Engineer: The target is holo-[acyl-carrier-protein] synthase.

Target sequence: MAIVGLGTDIAEIERVEKALARSGVAFAERILSVQEMETFVSLKQQGRFLAKRFAAKEAASKALGTGIAHGVSFQDFTIKNDDNGKPYLQLAGRAAELAHQMGVCHTHLSLSDERHYAVATVIFES

Starting minibinder sequence: QNAGEAALEAALERLRRVLRRNGPEHQYIVRYFEEQMEQAGEDEEEDLLDFMEFFIDRYASRQ

Co-folded model of the target and the binder:
Amino acid sequence: MAIVGLGTDIAEIERVEKALARSGVAFAERILSVQEMETFVSLKQQGRFLAKRFAAKEAASKALGTGIAHGVSFQDFTIKNDDNGKPYLQLAGRAAELAHQMGVCHTHLSLSDERHYAVATVIFES
Amino acid sequence: QNAGEAALEAALERLRRVLRRNGPEHQYIVRYFEEQMEQAGEDEEEDLLDFMEFFIDRYASRQ
């Protein structure tokens, strides 16, 4: 019962919106898992959604200690919502392997956004 | 080597410079793009370049 990983990240929503406008769905596909793409395509505020996922996944990868590197990809992470709308993190692939090796039993995710920024914090607990 | 690969290599060098100014905790981003460039086919080079430019822009404006 110890914290074994901690990460935080901040993403500028306008920068994400600009990149999405310029590169289209290919930019989103670089960040989102297949499940998240299914949600993304129908959203009104696609840029804000993408900025929150980007920040969450950067934070999660920092909590692993690797960043998005060493075989860890953005698609290894999926953010879902429970029945109350509360976001939670699912791990797959290399990210899941590393989390298992670290002894992670519980993941904690908090997301917040303002007019210009999205902030995410991730804690991994044994 | 084609023009797309040369553009990716030039962008990677710009990314290294920008990240160096932002401190060592961001260096994993270079490794990510090195890994992606090793795996990318020619049909993925433009999208990868765009994604790299997003990171360059993100860290260039932090000073």

Analyst: All structures and outcomes here are computed, and none has been checked by experiment.

Engineer: The first trial is R31G+Y32V+E35P+R58G. On binder helix 2, R31 rests on target A69 and H70, Y32 on I68 and F74, and E35 hydrogen-bonds to the H70 backbone. On helix 3, R58 forms a salt bridge with target D9. What happens?

Analyst: Binding is predicted to weaken greatly, and no reliable pose emerges. Contacting side chains shrink or vanish, and glycine and proline probably destabilize the helices.

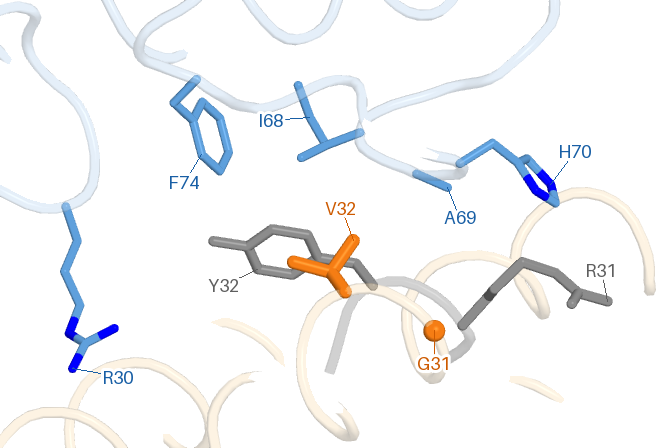
Y32V and R31G near target I68, A69, H70 and F74, with old side chains gray, new ones orange and target residues blue. These views use one predicted model apiece and draw its polar contacts as dashes; the text goes by what most predictions agree on, which may be fewer bonds.

Engineer: What about D50W+F54L on helix 3? D50 hydrogen-bonds to target S23, while binder F54 sits among target R15, V16, A19, F27 and F54.

Analyst: The pair is predicted to be very harmful, leaving the binder's placement uncertain. Leucine may underfill that largely hydrophobic pocket, though the tryptophan could contribute.

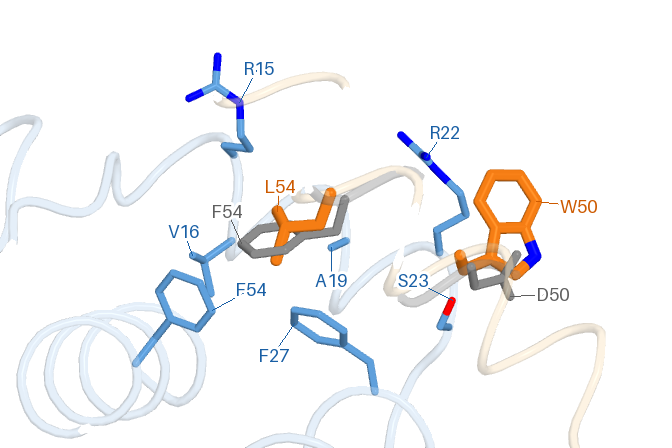
F54L and D50W with target V16, A19, S23 and F27.

Engineer: Next is Y28F+L48Y. Y28, on helix 2, hydrogen-bonds to target E58 and touches G67 and I68. L48, on helix 3, lies against target R30.

Analyst: These replacements are predicted to diminish binding sharply, with no dependable pose. Phenylalanine keeps the bulk without the hydrogen-bonding hydroxyl, and tyrosine may crowd target R30.

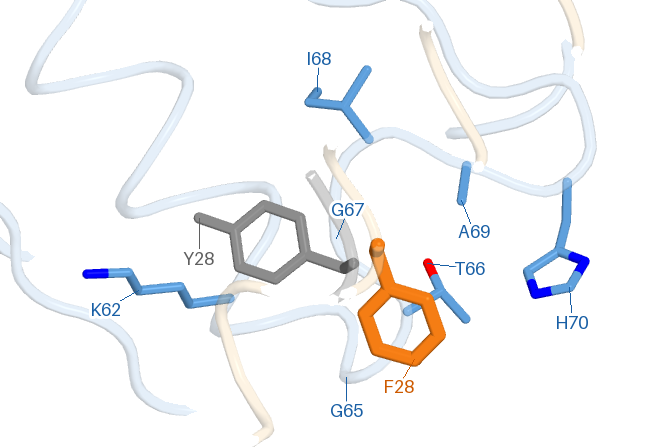
Y28F beside target G67 and I68.

Engineer: And Y28S+D47S? Y28 has those same contacts, and D47 on helix 3 only grazes target A26 and R30.

Analyst: This is predicted to strengthen binding and becomes the incumbent. S28 touches target G67, and S47 hydrogen-bonds to R30. The binder's E44 backbone also bonds to R30, and Y32 reaches target S73. Smaller side chains may let the helices settle closer, though neither replacement is isolated. The bond from position 28 to target E58 appears dispensable.

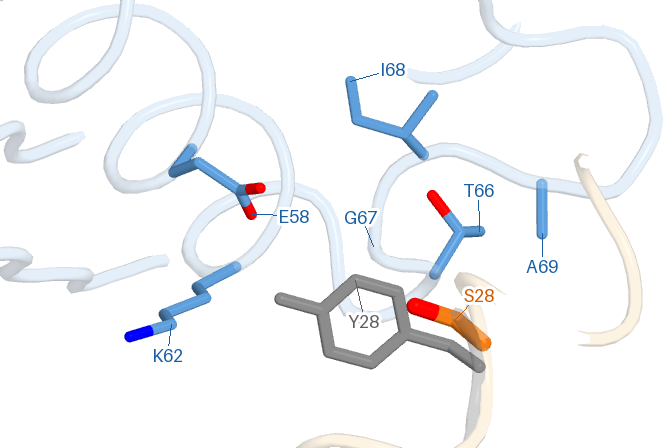
Y28S with target E58, G67 and I68.

Engineer: From that incumbent, consider I29T+E35M+L48K+F55M. I29 touches target I68, E35 bonds to the H70 backbone, L48 meets R30, and F55 leans on target F54 and F74.

Analyst: A large predicted weakening follows, without a trustworthy pose. Lost aromatic packing, a lost hydrogen bond and a lysine beside the target's positive R30 are all plausible causes.

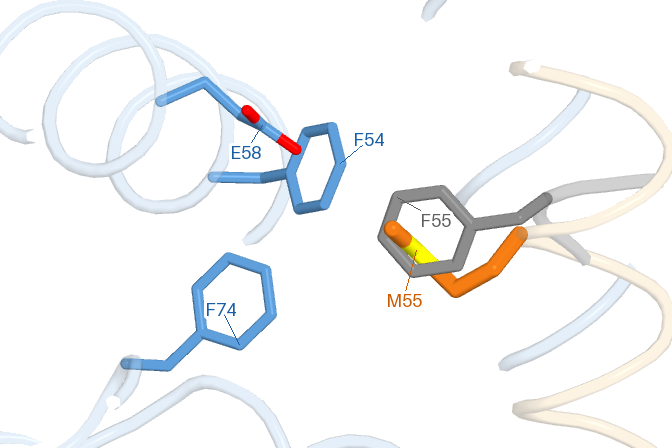
F55M near target F54 and F74.

Engineer: How does Q39E+S61A fare? Q39 on helix 2 has no lasting target contact, and S61 on helix 3 hydrogen-bonds to target R15.

Analyst: It is predicted to be harmless, but about level, so the incumbent stays. E39 remains out of contact and A61 only brushes target R15, suggesting that this hydrogen bond matters little.

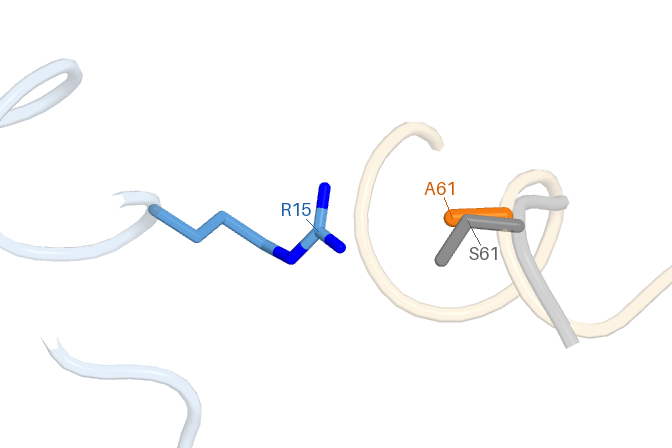
S61A beside target R15.

Engineer: Then F51W+F54Y. Binder F51 nestles against target F27, R30, I31 and F74, and binder F54 fills the pocket by target V16 and A19.

Analyst: Binding is predicted to diminish greatly. W51 adds contact with target F54, but Y54 loses A19, and binder E44 and L48 let go of target R30. Larger, more polar rings probably shift the helix out of a snug fit.

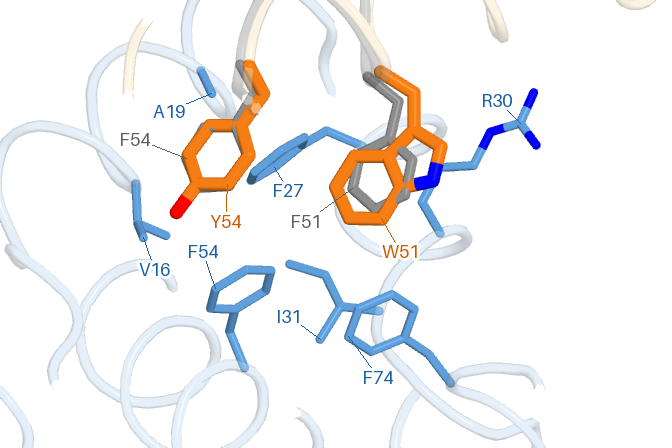
F54Y and F51W among target V16, A19, F27, I31 and F74.

Engineer: What of S28R+I29K+E44D+R58E? S28 touches target G67, I29 touches I68, and the E44 backbone bonds to R30. Binder R58 pairs with target D9, bonds to the I10 backbone and rests on R15 and F54.

Analyst: The set is predicted to be harmful. R28 bonds to the target's G65 and T66 backbone, K29 pairs with target E58, and D44 keeps its bond. But the glutamate at binder 58 loses D9, Y32 leaves target F74, and E35 loses its H70 bond. The new polar contacts apparently cannot compensate.

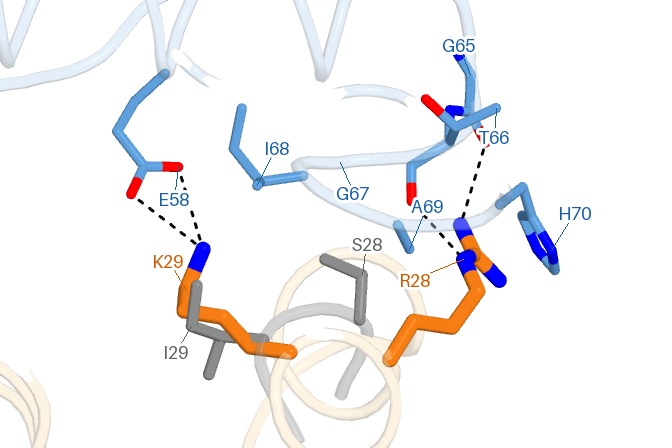
S28R and I29K near target E58, G65 and T66.

Engineer: Take I29Y+D50Y, where I29 contacts target I68 and D50 bonds to target S23.

Analyst: Predicted binding is essentially unchanged, and the incumbent holds. Y29 bonds to target E58 and meets I68 and F74. Y50 lies on target R22, which also pairs with binder E53. Binder Y32 and E35 lose their S73 and H70 links, so gains may offset losses. Position 50 can evidently accept a ring.

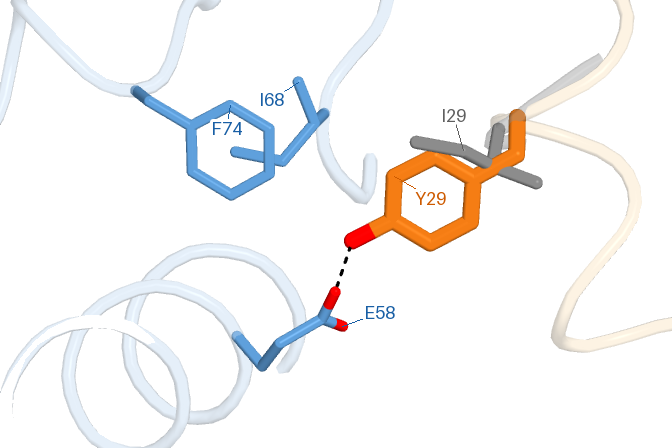
I29Y with target E58, I68 and F74.

Engineer: Now E44L+D50E+F51W+F54L. E44 and D50 bond to target R30 and S23, and both binder phenylalanines press around target F27.

Analyst: The combination is predicted to be highly harmful, and no convincing pose forms. F51W and F54L each recur from an earlier setback, which implicates the hydrophobic center without singling out either.

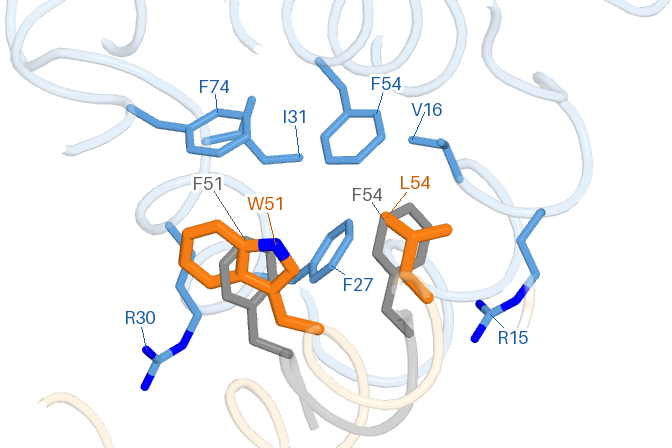
F51W and F54L near target V16, F27, I31 and F74.

Engineer: What does Q36N+L48F+D57Q+R58H do? Q36 now grazes target R30 and L48 lies on it. On helix 3, D57 and R58 form salt bridges with target R15 and D9, respectively.

Analyst: It is predicted to weaken binding severely. F48 keeps target R30, N36 loses touch, Q57 scarcely reaches R15, and H58 holds D9 by only a hydrogen bond. Losing both charge pairs probably matters, even though binder R62 takes up D9 and D50 pairs with target R22.

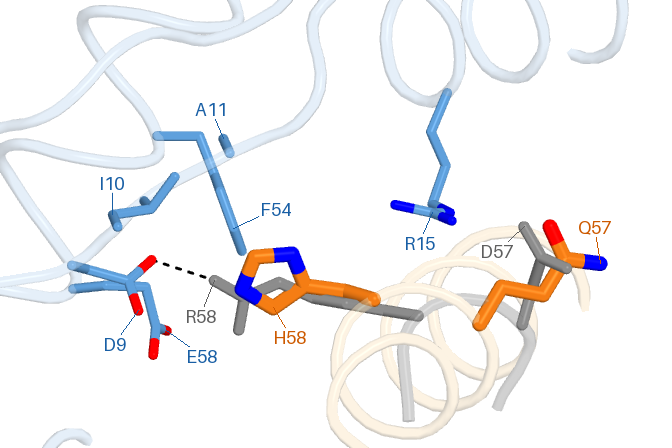
R58H and D57Q with target D9, I10 and R15.

Engineer: And S28T+F51I? S28 sits against target G67, and F51 against target F27, R30, I31 and F74.

Analyst: Here the predicted harm is large, with no settled pose. Both replacements branch next to the backbone, which helices tend to dislike, and isoleucine may not cover the surface that the ring does.

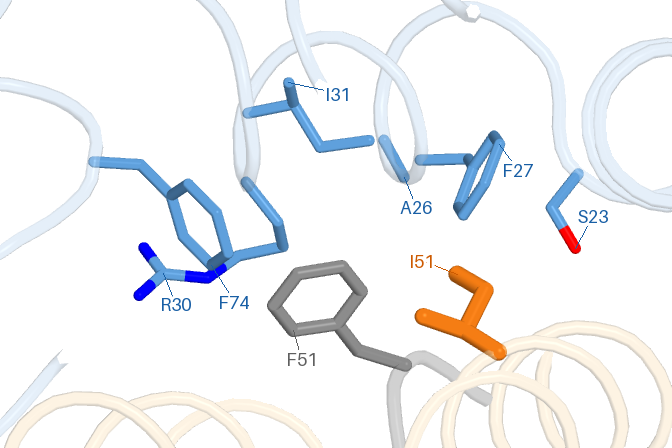
F51I near target F27, R30, I31 and F74.

Engineer: Suppose we take Y32N+R58D. Y32 covers target I68, S73 and F74, and R58 engages target D9 and I10.

Analyst: That is predicted to diminish binding steeply. N32 bonds to the target's I68 backbone but gives up the ring's packing. D58 loses D9 and sits near target E58, where like charges probably repel. Binder D57 also loses its salt bridge to target R15.

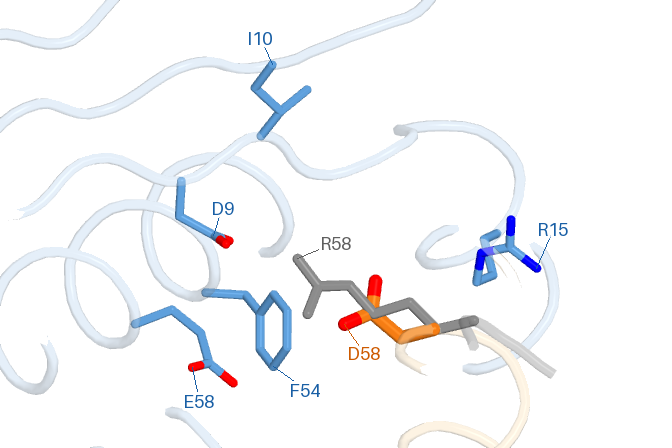
R58D with target D9, I10 and E58.

Engineer: What about E44F+L48I+D50S+R58D? E44 and L48 contact target R30, D50 bonds to S23, and R58 pairs with D9.

Analyst: This too is predicted to be very harmful. I48 and S50 keep their partners, but F44 loses its backbone bond and D58 hardly touches the target. Binder R62 reaches target D9, yet also approaches the like-charged target K62. Y32 is retained here, which strengthens the suspicion on R58D.

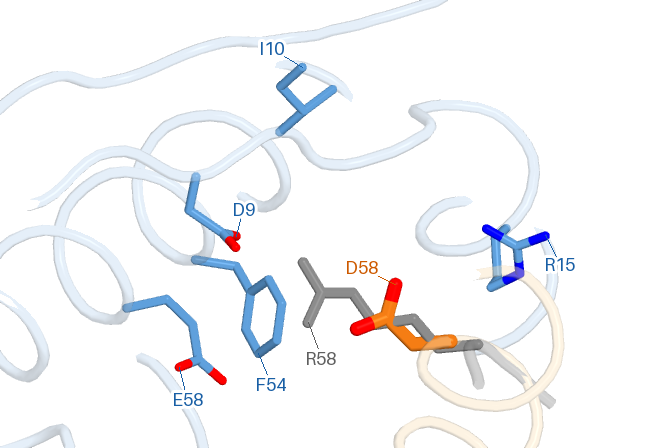
R58D near target D9, R15 and F54.

Engineer: Next comes F51R+F55W. Both binder rings touch target F74, with F51 also on target F27 and F55 on target F54.

Analyst: Binding is predicted to weaken drastically, and the pose is unresolved. Arginine would bring charge into a greasy patch beside target R30, and tryptophan may be too large.

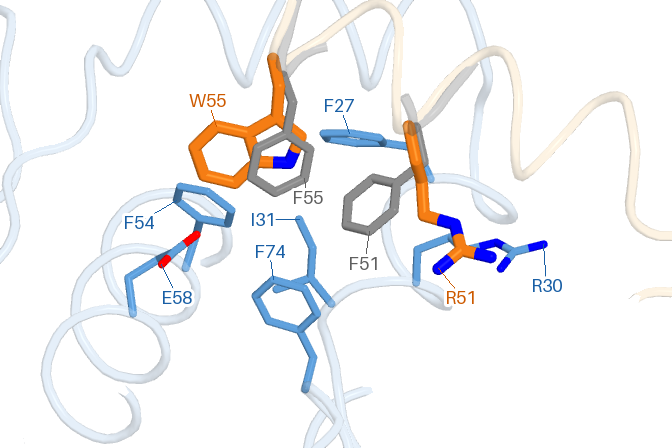
F51R and F55W, laid onto the earlier design's pose, near target F27, R30, F54 and F74.

Engineer: How about F55L+R58Y? F55 spans target F54 and F74, while R58 holds target D9 and the I10 backbone.

Analyst: The prediction is a much weaker interaction. L55 loses target F74. Y58 hydrogen-bonds to both D9 and I10 but cannot form a salt bridge, and binder E35 loses target H70. Both aromatic reach and positive charge may matter.

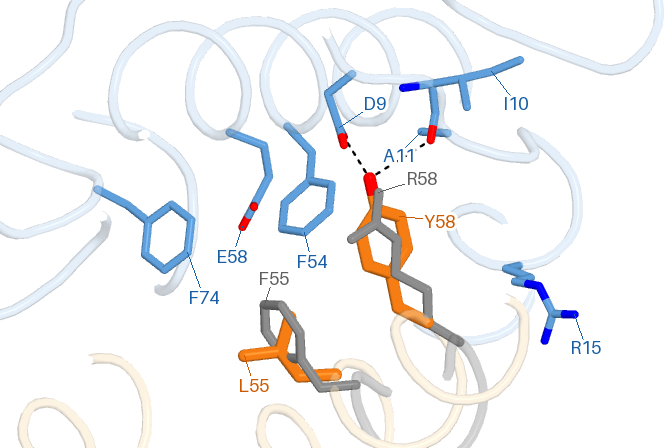
R58Y and F55L with target D9, I10, F54 and F74.

Engineer: Consider E35Q+S47K. E35 bonds to the target's H70 backbone, and S47 to target R30.

Analyst: They are predicted to be strongly harmful. Q35 only skims target H70 and G71, while K47 rests on A26, and the binder's E44 backbone loses target R30. Glutamate probably accepts a backbone hydrogen bond better than glutamine, and lysine is a poor partner for arginine.

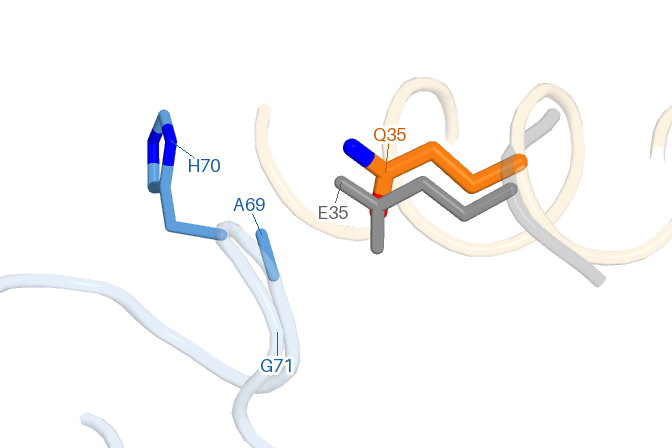
E35Q beside target H70 and G71.

Engineer: And N2S+N22L+R31I+E53R? R31 lies on target A69 and H70. N2 in a loop, N22 on helix 1 and E53 on helix 3 make no consistent target contact.

Analyst: This set is predicted to boost binding and becomes the incumbent. I31 keeps target A69 and H70, perhaps as a more compact hydrophobic partner. S2 and L22 stay out of contact, and R53 lands near the like-charged target R22. The contacts do not clearly explain the gain.

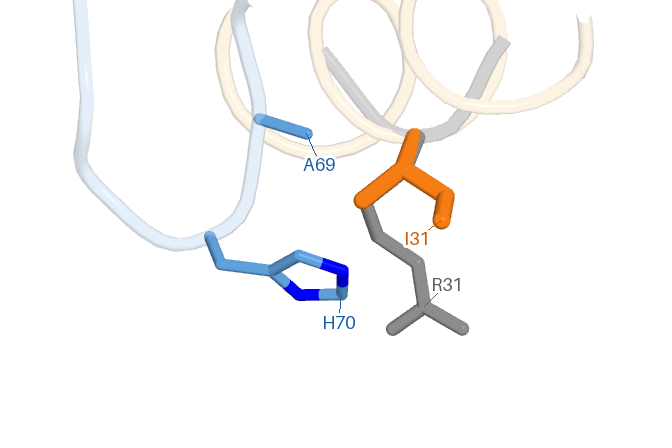
R31I against target A69 and H70.

Engineer: Which design comes out best overall?

Analyst: That one, carrying N2S+N22L+Y28S+R31I+D47S+E53R. It has a confidently modelled interface and is predicted to bind far better than the start.

Final sequence: QSAGEAALEAALERLRRVLRRLGPEHQSIVIYFEEQMEQAGEDEEESLLDFMRFFIDRYASRQ

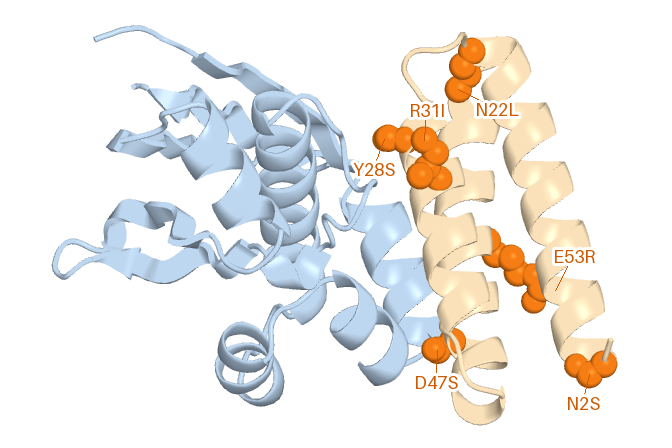
The final complex, with the target pale blue, the binder pale orange and side chains that differ from the start as orange spheres.

Engineer: What does this target want from a binder?

Analyst: The predictions favor phenylalanines at binder 51, 54 and 55, covering the hydrophobic surface around target F27, F54 and F74, with Y32 against target I68 and F74. Around that center, they favor R58 for target D9, D57 for R15, and E35 for the H70 backbone. Small serines at binder 28 and 47, leucine at 48 and isoleucine at 31 suit the best model, while 29, 39, 50 and 61 show some tolerance.

They disfavor resizing or charging the central rings, removing the positive charge at binder 58, placing lysine beside target R30, and putting glycine or proline in the contact helices. Since every trial combines replacements, these preferences are inferences from groups of changes.